Substitutions in a nanobody against a VapC toxin

The target is a VapC family toxin from a type II toxin-antitoxin system of Mesorhizobium sp. Its binding site is a largely hydrophobic patch of helices and neighbouring loops.

Target sequence: MTHSFPTITVETVAEVYVLSRGRGRFLSMGQAICALRKLMPACNATDHELEEILAAACVIHSVPVTFDAKTADGAWLH

Starting nanobody: QVQLVESVGGLVQPGDSLRLSCAASGPTSDIVSMAWFRQVPGKEREFVSHIFMDELTNYADSVEGRFTISRDSAKRTVYLQMNTLAPEDTAAYYCAAATYVSPSVARPDKYASWGQGTLVTVSS

Structure prediction before any mutation:
């Protein structure tokens, strides 16, 4: 019998981050994106993709979020 | 340097339970996941269980339903509760820690810190 351990995706990491860091307070999107990149150094998702993934997790888990992430030009991602 | 110290293992009978602990010391604030592996002499280290940020647990198929990983974040300690032990569970058990999450948590090379191992023997 061969049965591999399930692959941990960026979506799973984002969900865990939101659950861990979002209890009882606003979650900073800029800090969350930075944290995800440190948590998954090999992840190739763009900042926009990470923001979408994190925002979806925040909606699912009712975690309020501040959309404070910026592009390389200093413009807000959202 | 993060140091991991496993509890003393033991010699038990089939069907018995045993709880292992692993205490982390040193610069532990960056540890985001911890895992248990085991190794039978002559074989490669085998994934047993993984815990990520106290929210996600994963198990090898061979132990799921019998083993439970948990963490006491206040004490920076991870536990492995092993129930319904069988002779096939006889191995050296190793605690491991990582500061990031790899997509494949079952690979030993993704963990930077390791305990020295503790022997669990389930009599035949």

Numbering is sequential along each chain, without an antibody scheme. Every structure and binding call here is computed, and none is measured. Each candidate is compared with the baseline, the best design so far. Substituted residues always belong to the binder, and the residues they touch to the target.

1. In V101Y/P103M, the original Val101 packs against target Ile8 and Val13 and makes a backbone hydrogen bond with Leu39, while Pro103 makes one with Ile8. How does binding shift, if at all? Prediction: downward, with no reliable pose. Larger side chains may crowd the close approach these bonds need.

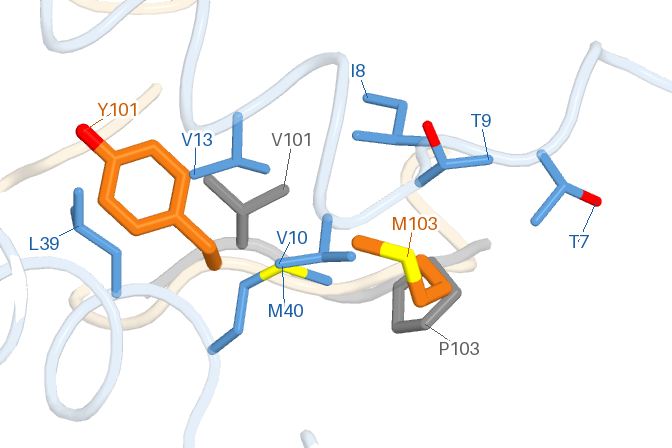
V101Y/P103M laid onto the baseline pose near Ile8, Val13 and Leu39, with old side chains gray, new ones orange and target residues blue. Throughout, dashed lines are the polar contacts of just the one model drawn; only those that persist from model to model count as bonds in the text.

2. E55L/V105I replaces Glu55, which rests on target Val16, and Val105, on Phe5 and Ile8. Does it compromise binding? Prediction: no, binding is about the same, and the baseline stays. Leu55 adds Leu19 and Ser20, and binder Leu56 reaches Val16, but Ile105 loses Phe5. Gains and losses may cancel.

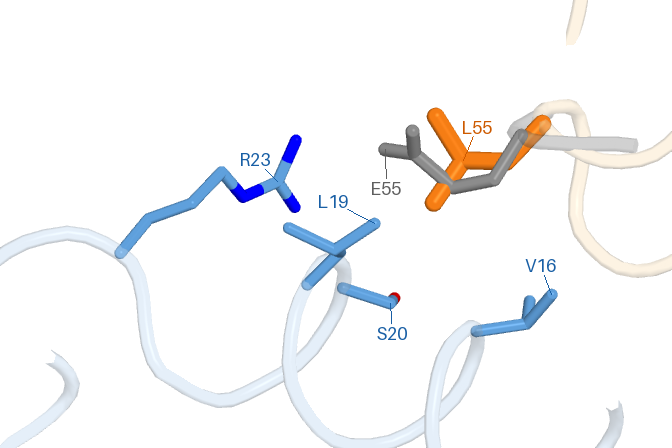
E55L beside target Val16, Leu19 and Ser20.

3. L56K/V105I changes Leu56, on target Ile8, and Val105, on Phe5 and Ile8. Is it favourable or unfavourable for binding? Prediction: unfavourable, with no dependable pose. Ile105 is tolerated in candidate 2, so the likelier cause is lysine's charge against a nonpolar surface.

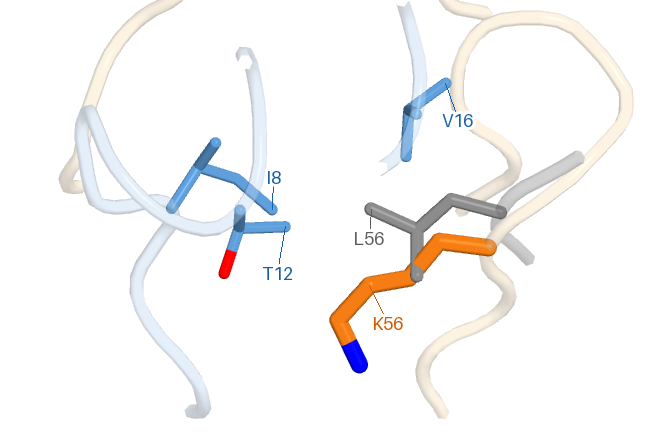
L56K beside target Ile8, Thr12 and Val16.

4. F52W/Y59S alters Phe52, which covers target Val13, Val16 and Leu39, and Tyr59, which grazes Phe5. Is binding lower or higher? Prediction: lower, and the binder cannot be placed with confidence. Tryptophan may be too large here, though Ser59 could also contribute.

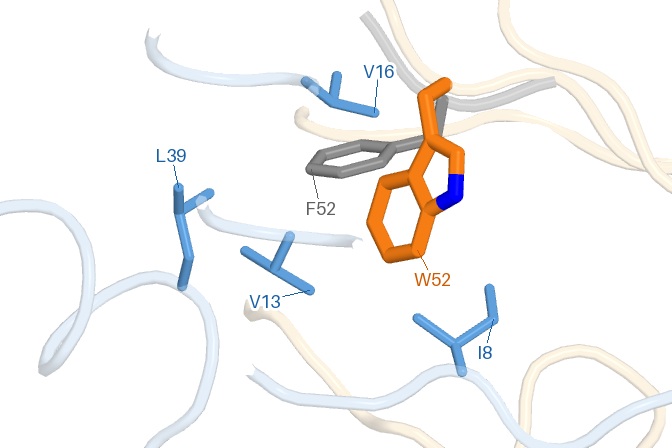
F52W laid onto the baseline pose among target Val13, Val16 and Leu39.

5. E55D/Y59F shortens Glu55, on target Val16, and removes the hydroxyl from Tyr59, at the edge of Phe5. Does it enhance binding? Prediction: no, it reduces binding and leaves the pose uncertain. Aspartate may bring its charge too near Val16 while offering less carbon for packing.

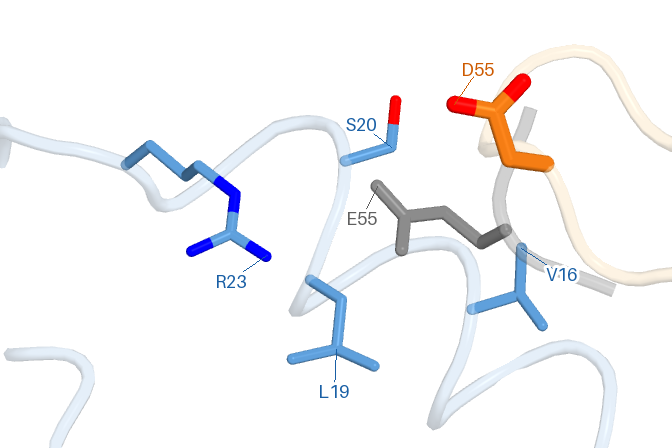
E55D laid onto the baseline pose near target Val16, Leu19 and Ser20.

6. V32L/L56I replaces Val32, on target Leu39, and Leu56, on Ile8. Which way does binding move, if either? Prediction: downward, without a convincing pose. Both substitutions stay hydrophobic, so shape may matter, but the contacts do not explain the loss.

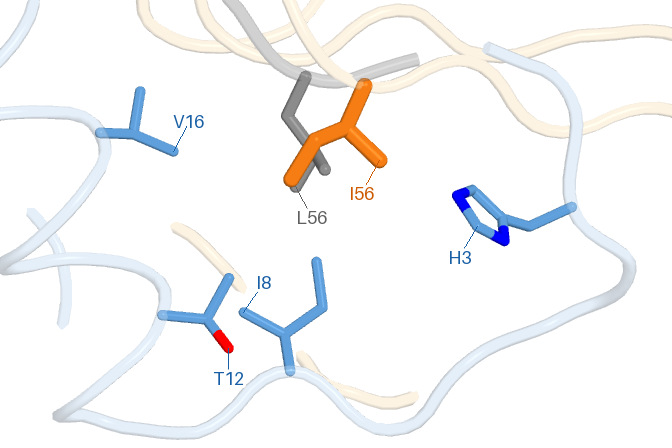
L56I beside target Ile8, Thr12 and Val16.

7. E55D/Y100L changes Glu55, on target Val16, and Tyr100, on Leu39 and Pro41. Is binding compromised? Prediction: yes, and no trustworthy pose emerges. Asp55 again accompanies a loss, although giving up the flat ring against Pro41 could also matter.

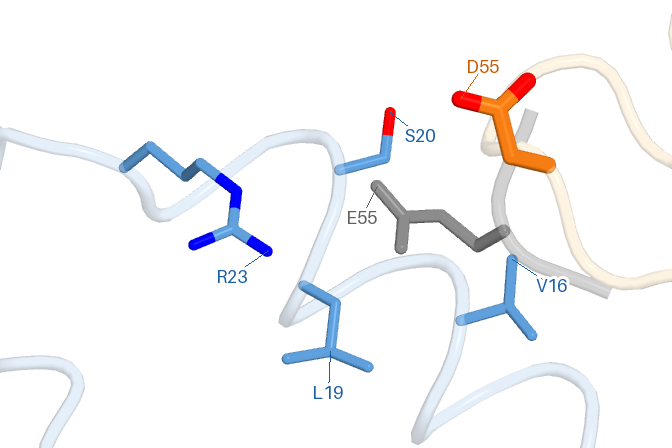
E55D laid onto the baseline pose by target Val16, Leu19 and Arg23.

8. F52N/V105R replaces Phe52, on target Val13, Val16 and Leu39, and Val105, on Phe5 and Ile8. Is this favourable or unfavourable? Prediction: unfavourable, with the placement unresolved. A polar and a charged side chain probably make poor partners for these oily surfaces.

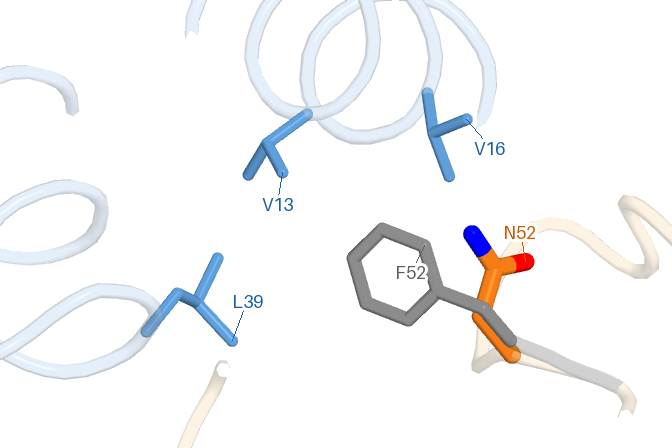
F52N laid onto the baseline pose among target Val13, Val16 and Leu39.

9. Y59S/Y100L removes two rings, Tyr59 brushing target Phe5 and Tyr100 lying on Leu39 and Pro41. Does binding end up lower or higher? Prediction: lower, with no settled pose. Each substitution also appears in an earlier loss, so neither can be singled out.

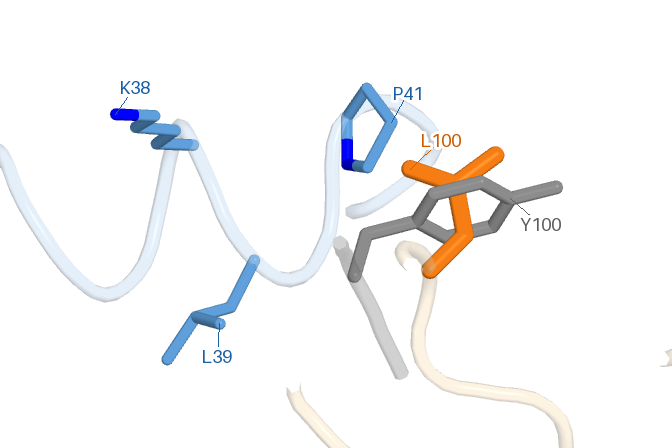
Y100L beside target Lys38, Leu39 and Pro41.

10. P103L/A106Y changes Pro103, whose backbone bonds to target Ile8, and Ala106, on Phe5. Does it strengthen binding? Prediction: no, it weakens binding, and the pose is unreliable. Losing proline may loosen CDR3, the third binding loop, or tyrosine may overfill alanine's space.

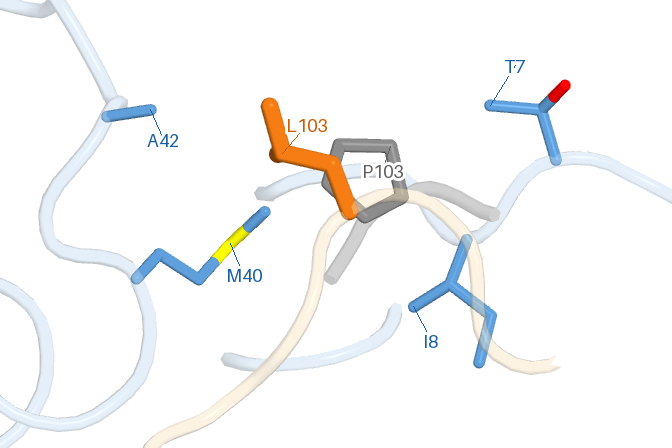
P103L laid onto the baseline pose near target Ile8, Met40 and Ala42.

11. F52Y/P103V alters Phe52, on target Val13, Val16 and Leu39, and Pro103, backbone-bonded to Ile8. What shift in binding follows, if any? Prediction: a downward one, with no credible pose. A buried hydroxyl or a more flexible loop could each account for it.

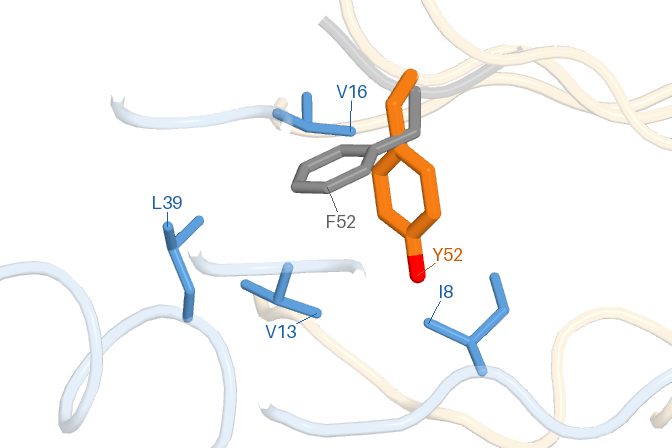
F52Y laid onto the baseline pose among target Val13, Val16 and Leu39.

12. Y59F/Y100F strips the hydroxyls from Tyr59, skimming target Phe5, and Tyr100, on Leu39 and Pro41. Does binding suffer? Prediction: no, it is essentially intact, and the baseline stays. Phe100 keeps both contacts, while Phe59 has no persistent one. Both hydroxyls seem dispensable, which points to Asp55 in candidate 5.

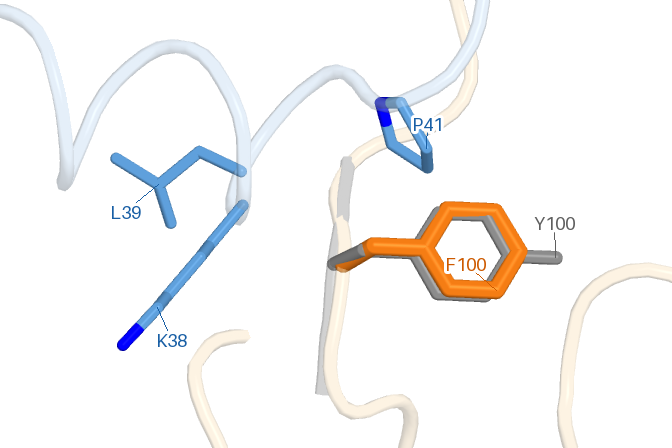
Y100F beside target Lys38, Leu39 and Pro41.

13. N58D/P103L changes Asn58, which just reaches target Ile8, and Pro103, backbone-bonded to that same residue. Is it favourable or unfavourable? Prediction: unfavourable, with no clear pose. Every replacement of Pro103 so far accompanies a loss, suggesting its rigidity matters, though none is tested alone.

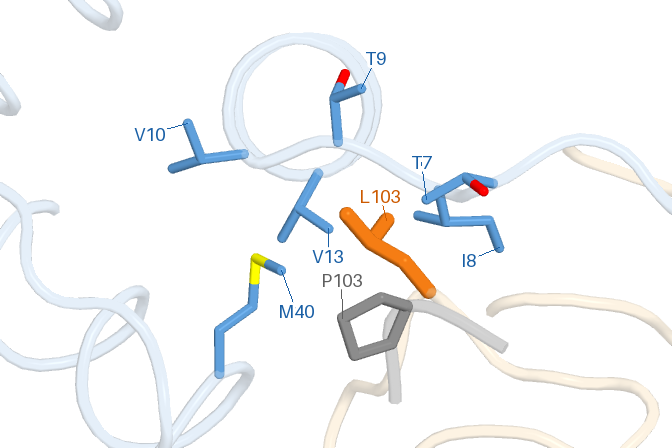
P103L laid onto the baseline pose near target Thr7, Ile8 and Met40.

14. L56F/A112E replaces Leu56, on target Ile8, and Ala112, which has no lasting target contact. Is binding lower or higher? Prediction: higher, and this becomes the baseline. Phe56 spans Ile8 and Thr12, while Glu112 stays clear of the target. Binder Phe52 gains Ile8, Val105 gains Pro6, Phe47 trades Phe5 for Pro6, and Tyr100 loses Leu39. The broader ring plausibly helps reseat the binder, but an indirect effect of Glu112 remains possible.

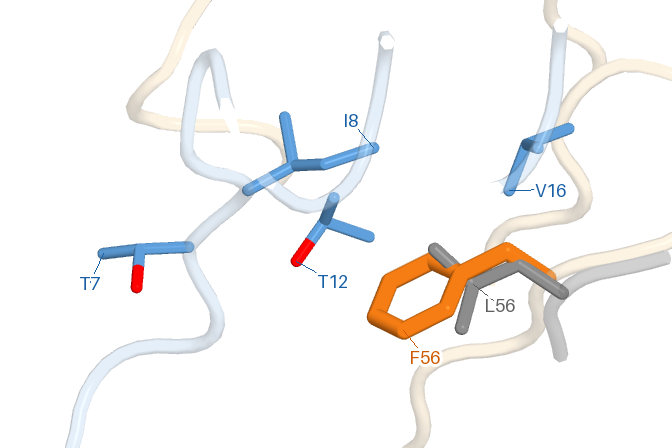
L56F beside target Ile8, Thr12 and Val16.

15. S102D/V105L changes Ser102, grazing target Ile8, and Val105, now on Pro6 and Ile8. Does it enhance binding? Prediction: yes, greatly, and both substitutions enter the baseline. Leu105 packs along Pro6, Thr7 and Ile8 and adds a backbone hydrogen bond with Pro6. Asp102 only brushes Ile8 and Ala42, and binder Pro103 gains Ala42. Leucine's reach probably fits this target loop, though the credit cannot be divided.

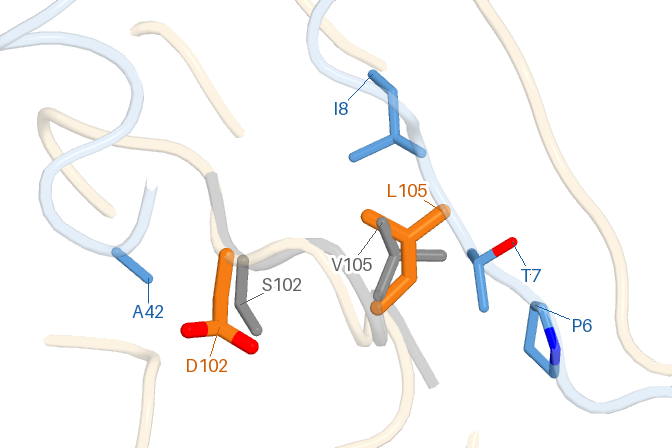
S102D/V105L beside target Pro6, Thr7, Ile8 and Ala42.

16. E55I/N58L replaces Glu55, on target Val16, and Asn58, now on Pro6. How does binding shift, if at all? Prediction: upward, and both are carried into the baseline. Ile55 covers Val16, Leu19 and Ser20, and Leu58 keeps Pro6. Nonpolar side chains likely suit both spots. Yet Leu55 makes the same contacts in candidate 2 without a net gain, so these alone do not explain the result.

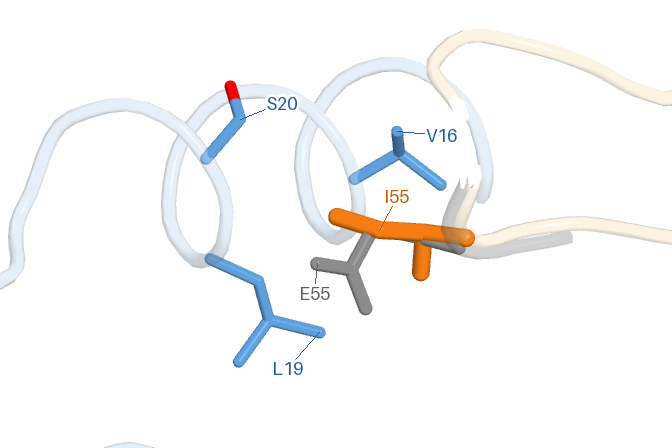
E55I beside target Val16, Leu19 and Ser20.

17. F52L/L105V shrinks Phe52, on target Ile8, Val13, Val16 and Leu39, and Leu105, which lines Pro6 to Ile8 and bonds to Pro6. Does it compromise binding? Prediction: yes, so the baseline stays. Leu52 loses Ile8 and Leu39, and Val105 loses Thr7 and the hydrogen bond. Binder Leu58 and Pro103 also give up contacts, while Phe56 and Val101 gain some. The smaller side chains probably underfill the interface.

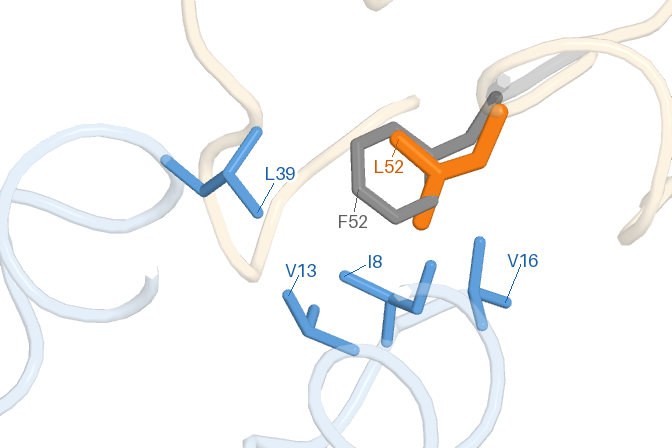
F52L among target Ile8, Val13, Val16 and Leu39.

18. F56L/P103G changes Phe56, on target Ile8 and Thr12, and Pro103, which bonds to Ile8 and rests on Met40 and Ala42. Is it favourable or unfavourable? Prediction: strongly unfavourable. Leu56 makes only glancing contacts, and Gly103 keeps the backbone bond but loses the packing. Binder Phe47 slips back to Phe5, and Leu105 lets go of Pro6. The two rings likely help hold the binder in register.

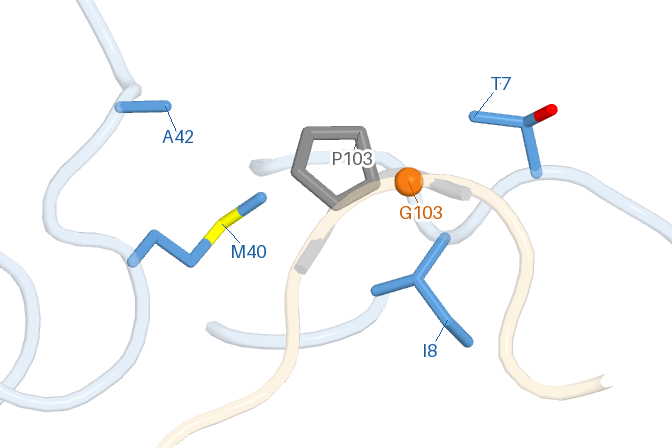
P103G beside target Ile8, Met40 and Ala42.

19. I55F/L105Y replaces Ile55, on target Val16, Leu19 and Ser20, and Leu105, which bonds to Pro6 and packs from there to Ile8. Is binding lower or higher? Prediction: much lower. Phe55 loses Ser20. Tyr105 adds Phe5 and still hydrogen-bonds to Pro6's backbone, but binder Pro103 loses its bond with Ile8, Phe52 leaves Ile8, and Phe47 moves from Pro6 to Phe5. The added bulk may push the loop out of place.

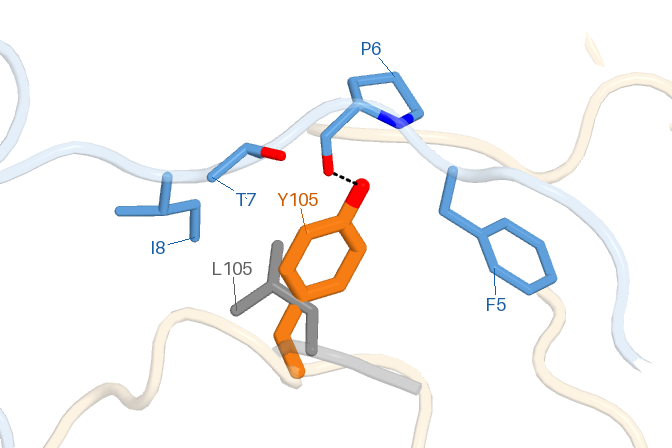
L105Y beside target Phe5, Pro6, Thr7 and Ile8.

The best design is candidate 16, carrying E55I/L56F/N58L/S102D/V105L/A112E. It has a confidently modelled interface and is predicted to bind far better than the starting nanobody.

Final sequence: QVQLVESVGGLVQPGDSLRLSCAASGPTSDIVSMAWFRQVPGKEREFVSHIFMDIFTLYADSVEGRFTISRDSAKRTVYLQMNTLAPEDTAAYYCAAATYVDPSLARPDKYESWGQGTLVTVSS

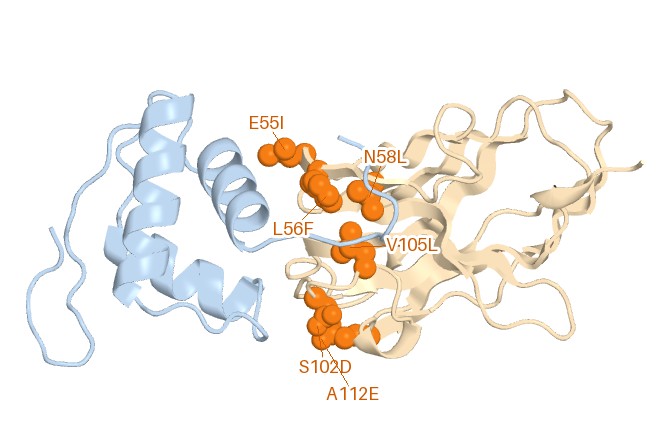
The final complex, with the target pale blue, the binder pale orange and side chains that differ from the start as orange spheres.

Against this target, the predictions favour closely fitted hydrophobic side chains around three backbone hydrogen bonds: binder Val101 to target Leu39, Pro103 to Ile8, and Leu105 to Pro6. They favour keeping the compact valine at 101 and the rigid proline at 103, with leucine at 105. Phenylalanine suits binder position 52, across target Ile8, Val13, Val16 and Leu39, and position 56, over Ile8 and Thr12. Isoleucine suits 55, leucine suits 58, and either tyrosine or phenylalanine serves at 100, against target Pro41.

The predictions disfavour replacing binder Phe52 or Pro103, placing aspartate at 55, lysine at 56 or arginine at 105, and fitting aromatic rings at 55 and 105 together. Acidic residues appear acceptable at 102 and 112, which touch little or nothing. Since all substitutions come in pairs, each single-position preference remains an inference.